Scientist: What surface does this antibody Fv cover on its target, a putative transcriptional regulator from Lactobacillus?

Target: MKNRIKELRLKNHLTLRRLGKELDMYDSRISQYETGKRQPNIETWQKLADYFNVSVPYLQGFININIPNNFKFNSKKDAIDCIEKIMKALDISKEDLEKSIKDEKQD

Starting antibody: VH: QVQLVQSGAEVKKPGASVKVSCKAFGYTFTDHYIHWVRQAPGQGLEWVGWIYPDDGETNYAQKFQGRVTMTRDTSISTAYMELSRLRSDDTAVYYCARLLIKLYAFDIWGQGTMVTVSS VL: DIQMTQSPSSVSASVGDRVTIACRASESISDDLNWYQQRPGKAPQLLIYAASNLHSGVPSRFSGSGSGTDFTLTINSLQPEDFATYYCQQNHDMPLTFGGGTKLEIK

Predicted structure:
Amino acid sequence: MKNRIKELRLKNHLTLRRLGKELDMYDSRISQYETGKRQPNIETWQKLADYFNVSVPYLQGFININIPNNFKFNSKKDAIDCIEKIMKALDISKEDLEKSIKDEKQD
Amino acid sequence: QVQLVQSGAEVKKPGASVKVSCKAFGYTFTDHYIHWVRQAPGQGLEWVGWIYPDDGETNYAQKFQGRVTMTRDTSISTAYMELSRLRSDDTAVYYCARLLIKLYAFDIWGQGTMVTVSS
Amino acid sequence: DIQMTQSPSSVSASVGDRVTIACRASESISDDLNWYQQRPGKAPQLLIYAASNLHSGVPSRFSGSGSGTDFTLTINSLQPEDFATYYCQQNHDMPLTFGGGTKLEIK
């Protein structure tokens, strides 16, 4: 599975050396992570995900939807606004959601 | 208090091996490369290689390839450099140094370990 | 391998003098050059990193300049504690290499 380290590095206009400075690693090690020649440990995956503000599974290339690790909801309104954005991103209508809720209640 | 503390001086005969230790204090040992640099008496500084303590990856100067082995024990925050098949021109002070990647520089050095190789 | 050539190999100077030490790389190393001070019988200590950045705790009378292949360390108003050997070092490419050193002696 191709990870998103190189994609996100380039999107943020970072050289390998610059990203290595953020992670306390030589650029050659970052390059090996990008190509999959070396696998990051769990701690390194988390550092990269936090740095790029993405989820670890998204960074690893296992999912195509980025849900940032630092999602916080200060109110019910904020949570509802987030749900609406997710629904738009996935092309989920209110009707689709209502059908799903109705089906679960029929148990 | 960030520091690197090295093992004591060694006197060896040609053909023997020496293993120098470098214990880290005051920082997370696995987060930073440890480099080894030597200095023959009255001479300049010569890079030997590095180890990344997290996974033990090493990189050696070609001159030492096949004679040097760098290892670490993360449970005691200690790096090691072993040099085999010693010869008289291996007589030097051997330093360990922390590379601080943010600077790309050696910000902390051990006190040095004198290795004397004589018959 | 990148060769580092330091000049002069030694310099004799008095307290209060201004001293300039040169370091030349055999190929461009951008600003990936460090300067170290080594007092007799002691380990080296970092003075300057990335050609011109003063390390924490280093007196402001020390300064570094240059990029590419030609670099200088300048010591303004020499103090008694500045009589030592100075080394440049490149961290641009492996293997890491040092200049031959410049011994600064009391006149």

Colleague: It covers a patch of helices and loops. Numbering each chain sequentially, the target offers D24, M25 and Y26 in a loop, along with the positively charged R17, K21, R29 and R38. All structures and outcomes here are computed and would need experiments to confirm them.

Scientist: Does the first step, heavy-chain Y104->W, give a stronger binder or a weaker one?

Colleague: A far weaker one, by prediction. This CDR-H3 tyrosine rests against target R17, K21 and Y26. With tryptophan, no reliable binding pose emerges, perhaps because the larger ring cannot fit.

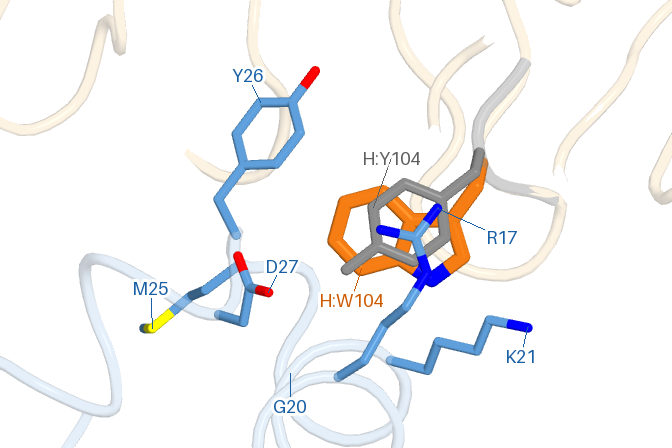
Heavy-chain Y104->W is overlaid on the earlier pose, with the old side chain gray, the new one orange, and target residues including R17, K21 and Y26 blue. Throughout, dashed lines are the polar contacts of just the one model drawn; a bond that most other predictions lack is treated as absent in the text.

Scientist: How does heavy-chain K102->Y change affinity?

Colleague: It is predicted to lower it sharply. The CDR-H3 lysine forms a salt bridge with target D24, which neutral tyrosine cannot do, and the variant's placement is uncertain.

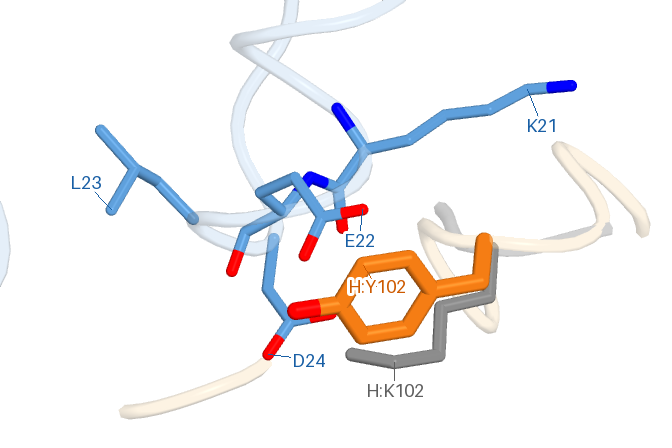
Heavy-chain K102->Y is overlaid on the earlier pose near target K21 and D24.

Scientist: Could heavy-chain D31->S cost the binder some grip?

Colleague: No, the modelled grip tightens. The CDR-H1 aspartate sits near target E43, another negative charge. Serine only grazes target D24, so the gain probably comes from relieving repulsion. This becomes the baseline, the design that further mutations build on.

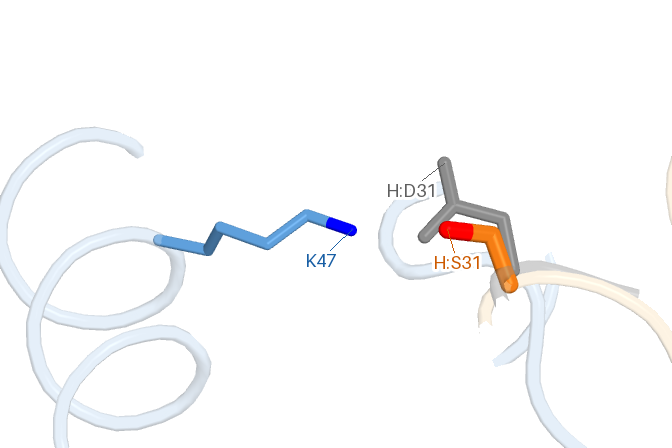
Heavy-chain D31->S is shown with target K47.

Scientist: Does heavy-chain Y52->L bind less well than that baseline?

Colleague: Yes, less well in the prediction. Leucine in CDR-H2 still lies against target R29, but heavy-chain D54 loses its hydrogen bond to target N41, and heavy-chain E57 its packing against target R38. The flat ring may help position those neighbours.

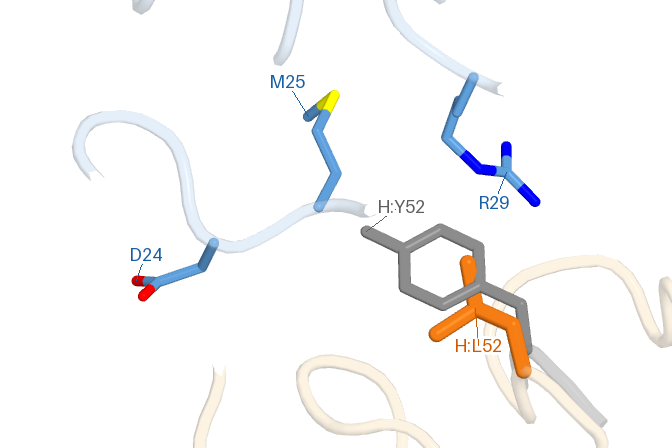
Heavy-chain Y52->L is shown with target D24, M25 and R29.

Scientist: Is heavy-chain K102->Y an upgrade with heavy-chain S31 present?

Colleague: No, it is again a large predicted downgrade. The bridge to target D24 is given up, and no dependable pose appears.

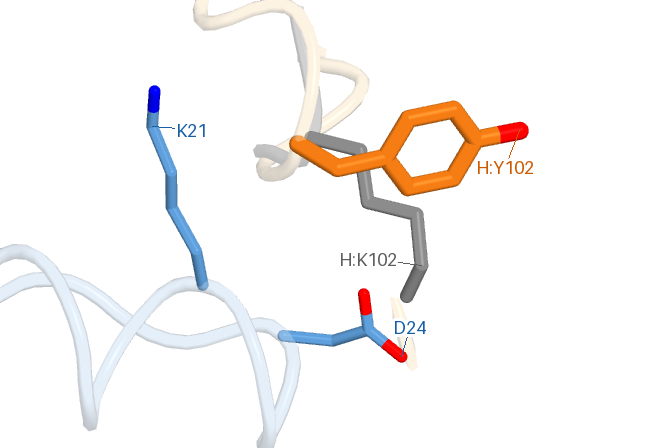
Heavy-chain K102->Y is superimposed on the earlier pose beside target K21 and D24.

Scientist: Do heavy-chain S31->Y and W50->S together strengthen or weaken binding?

Colleague: They greatly weaken computed binding and leave the pose unresolved. Removing the CDR-H2 tryptophan takes a broad ring away from target Y26, while tyrosine adds bulk where serine only brushes target D24. Either could be responsible.

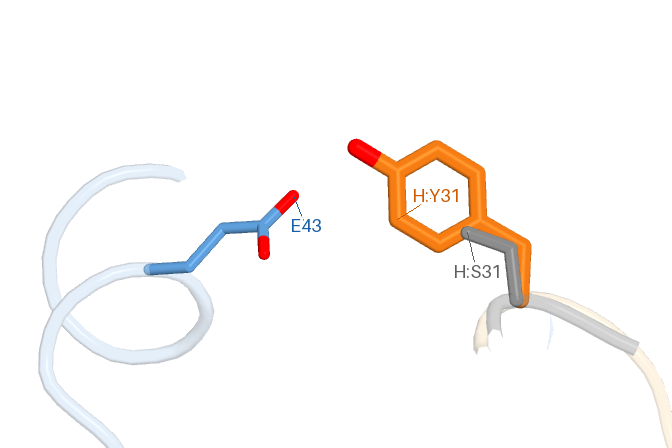
Heavy-chain S31->Y is overlaid on the earlier pose near target E43.

Scientist: What does heavy-chain K102->Q do to affinity?

Colleague: It is expected to lower it. Glutamine is long and polar but lacks the charge that pairs with target D24. That suggests the charge helps, though the variant's pose is too uncertain to tell.

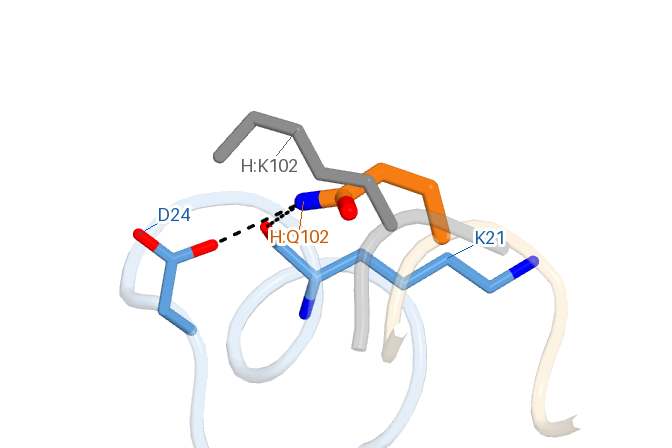
Heavy-chain K102->Q is shown with target K21 and D24.

Scientist: Could heavy-chain Y52->R loosen the grip?

Colleague: Yes, the predicted grip loosens greatly, with no trustworthy pose. Tyrosine lies against target R29, so arginine would probably bring two positive charges together.

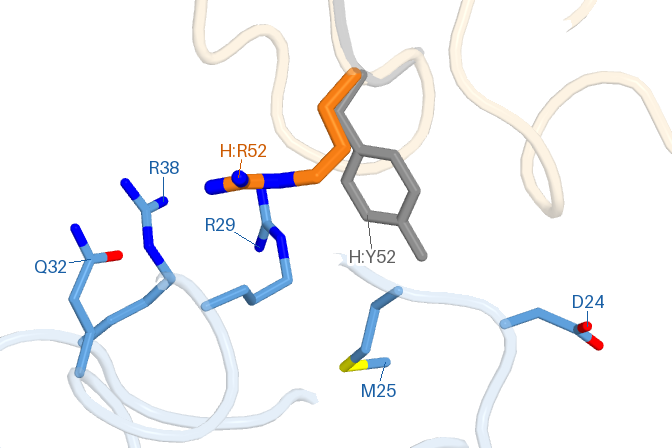
Heavy-chain Y52->R is overlaid on the earlier pose near target R29, Q32 and R38.

Scientist: Does heavy-chain E57->R bind less well than the baseline?

Colleague: Yes, far less well, as modelled. This CDR-H2 glutamate forms salt bridges with target R29 and R38. The variant cannot be placed reliably, plausibly because reversing the charge turns attraction into repulsion.

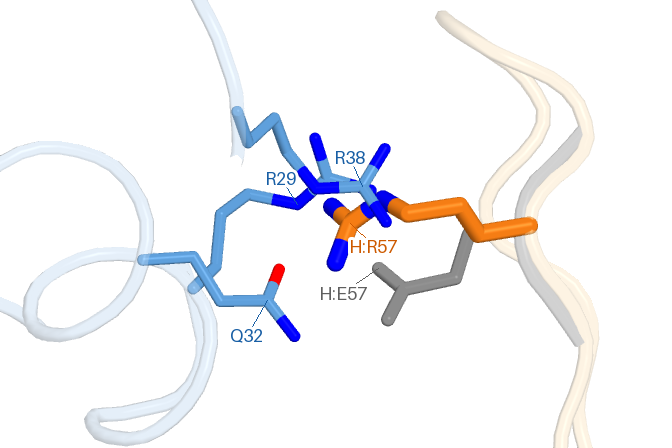
Heavy-chain E57->R is superimposed on the earlier pose beside target R29, Q32 and R38.

Scientist: Is heavy-chain H35->L an upgrade?

Colleague: No, a steep predicted downgrade. The CDR-H1 histidine both touches target Y26 and hydrogen-bonds to it. Leucine's side chain cannot make that bond, which may explain why the pose becomes uncertain.

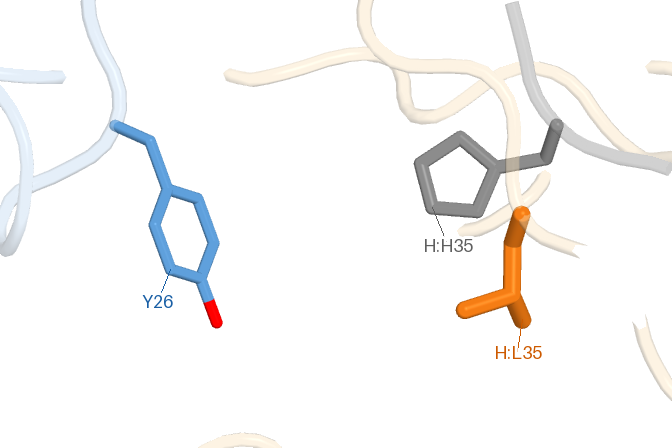
Heavy-chain H35->L is shown with target Y26.

Scientist: Does heavy-chain I101->V with light-chain M94->W make a stronger binder or a weaker one?

Colleague: A stronger one, by prediction, and both mutations join the baseline. The smaller CDR-H3 valine gives up contact with target K21, keeps D24, M25 and Y26, and adds a backbone hydrogen bond to D24. The CDR-L3 tryptophan meets target Y26, as methionine does, and light-chain N91 gains another hydrogen bond to target R17. This step alone cannot divide the credit.

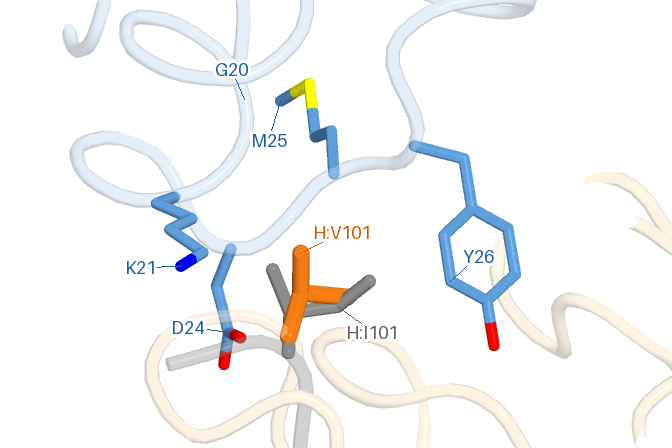
Heavy-chain I101->V is shown with target K21, D24, M25 and Y26.

Scientist: How does the reversal, heavy-chain V101->I, change affinity?

Colleague: It lowers the computed affinity. Isoleucine regains target K21, and heavy-chain K102 picks up a salt bridge to target D24 and a hydrogen bond to K21's backbone. However, valine's backbone bond to D24 and the extra light-chain N91 bond both disappear. Since light-chain W94 stays put, valine itself evidently helps, perhaps by letting the loop settle better.

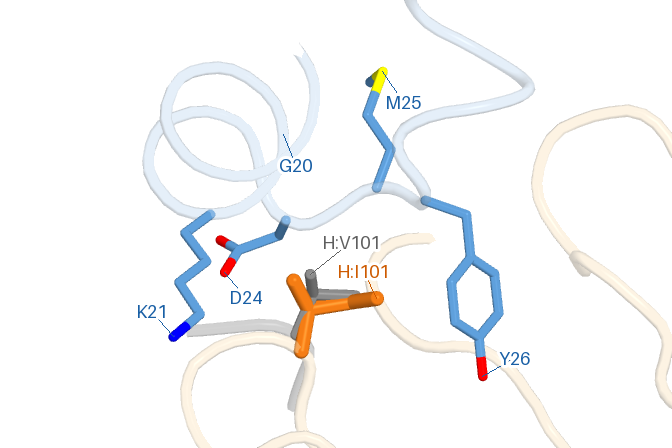
Heavy-chain V101->I is shown with target K21, D24, M25 and Y26.

Scientist: Could heavy-chain D54->L cost some grip?

Colleague: No, the modelled grip stays about the same. The CDR-H2 aspartate hydrogen-bonds to target N41, whereas leucine hardly reaches it, so that bond seems dispensable. The baseline keeps aspartate.

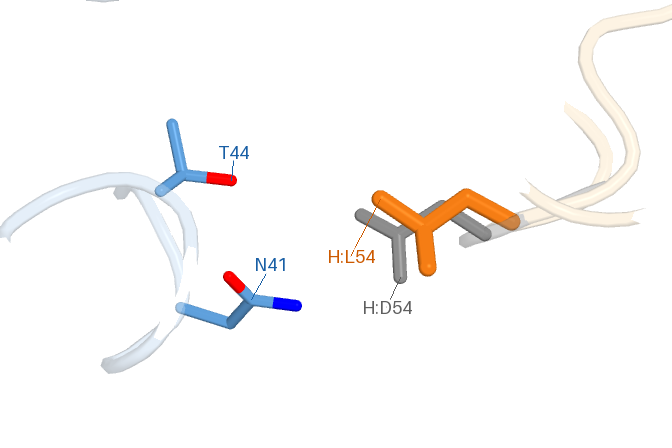
Heavy-chain D54->L is shown with target N41 and T44.

Scientist: Does the variant with heavy-chain S31->G and Y52->R bind less well?

Colleague: Yes, predicted binding is much poorer, with no clear pose. Serine has only a glancing contact with target D24 to lose, while arginine again replaces the ring against target R29. Arginine's result on its own makes it the likelier cause, but glycine's effect is unknown.

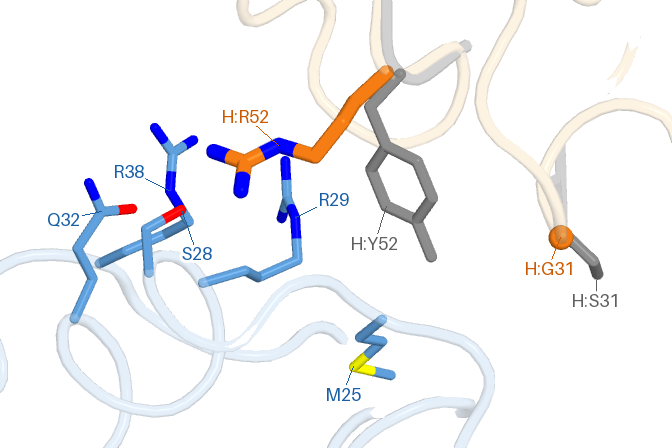
Heavy-chain Y52->R and S31->G are overlaid on the earlier pose with target M25, R29 and R38.

Scientist: Is heavy-chain L100->Y an upgrade?

Colleague: No, a large computed downgrade. Either residue at this CDR-H3 position merely skims target D24. Heavy-chain D54 ends up near the like-charged target E43, yet heavy-chain K102 gains bonds to target K21 and D24. These mixed changes don't explain so large a drop.

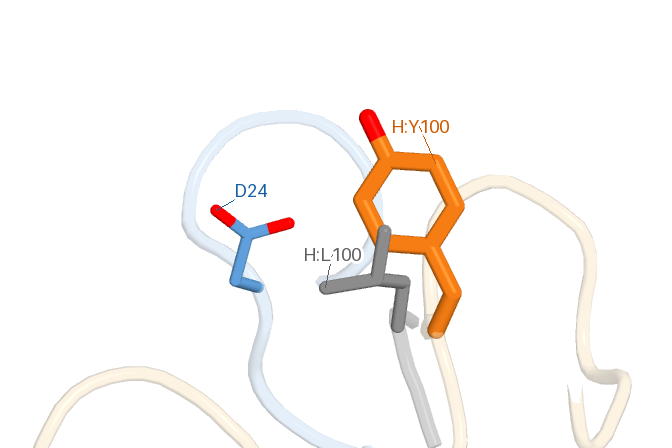
Heavy-chain L100->Y is shown with target D24.

Scientist: Is the heavy-chain L99->V variant stronger or weaker?

Colleague: Stronger, as predicted, and it becomes the baseline. The CDR-H3 leucine presses against target Y26. Valine scarcely touches it, but heavy-chain H35 recovers the packing against Y26 seen in the starting design. The shorter side chain may give those rings room to meet.

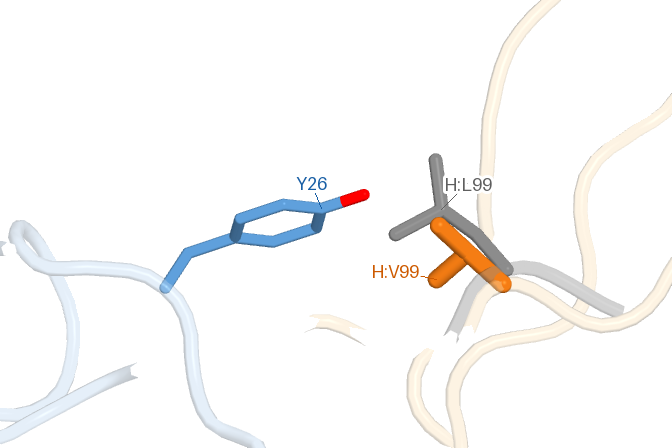
Heavy-chain L99->V is shown with target Y26.

Scientist: How do heavy-chain L100->K and light-chain D32->E change affinity?

Colleague: They are expected to leave it about unchanged, so neither is kept. Lysine, like leucine, only grazes target D24. The CDR-L1 glutamate preserves aspartate's salt bridge to target R17 and adds some packing there. Both mutations could be neutral, or their effects could cancel.

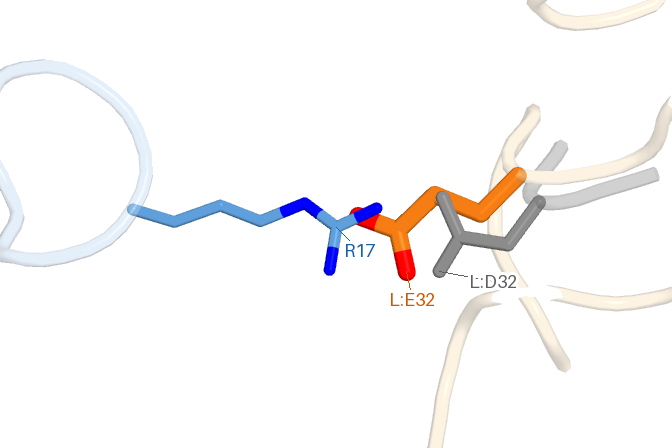
Light-chain D32->E is shown with target R17.

Scientist: Which design comes out best overall?

Colleague: The one carrying heavy-chain D31->S, L99->V and I101->V with light-chain M94->W. It is predicted to bind far better than the starting antibody, and its interface is modelled with confidence.

Final antibody: VH: QVQLVQSGAEVKKPGASVKVSCKAFGYTFTSHYIHWVRQAPGQGLEWVGWIYPDDGETNYAQKFQGRVTMTRDTSISTAYMELSRLRSDDTAVYYCARVLVKLYAFDIWGQGTMVTVSS VL: DIQMTQSPSSVSASVGDRVTIACRASESISDDLNWYQQRPGKAPQLLIYAASNLHSGVPSRFSGSGSGTDFTLTINSLQPEDFATYYCQQNHDWPLTFGGGTKLEIK

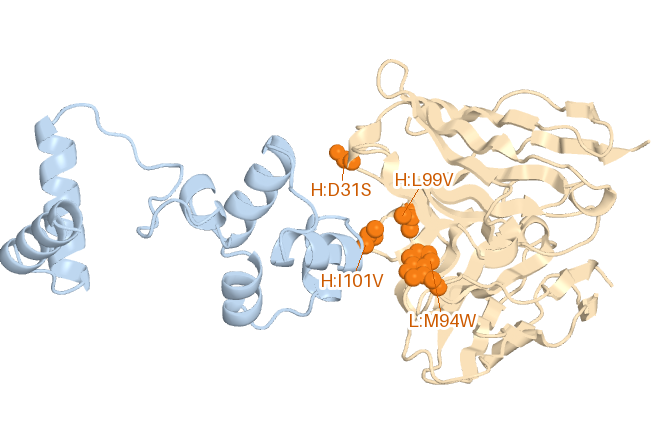
The final complex shows the target in pale blue and the binder in pale orange, with side chains that differ from the start as orange spheres.

Scientist: What does this target want from a binder?

Colleague: The predictions favor surrounding target Y26 with rings: heavy-chain Y33, W50 and Y104, plus a hydrogen-bonding histidine at heavy-chain 35. Light-chain W94 joins them, though its own benefit is unproven. Beside that target loop, they prefer compact valines at heavy-chain 99 and 101.

They also favor acids facing the target's arginines, with heavy-chain D55 and E57 at R29 and R38, and an acid at light-chain 32 for R17. Heavy-chain 52 does best as tyrosine, and heavy-chain 31 as a small, neutral serine. Lysine is the best residue tried at heavy-chain 102, although its final link to target D24 is a backbone hydrogen bond. Heavy-chain 54 looks more forgiving.

On the heavy chain, the predictions argue against arginine at 52 or 57, aspartate at 31, leucine at 35, tyrosine at 100 or 102, and a larger ring at 104.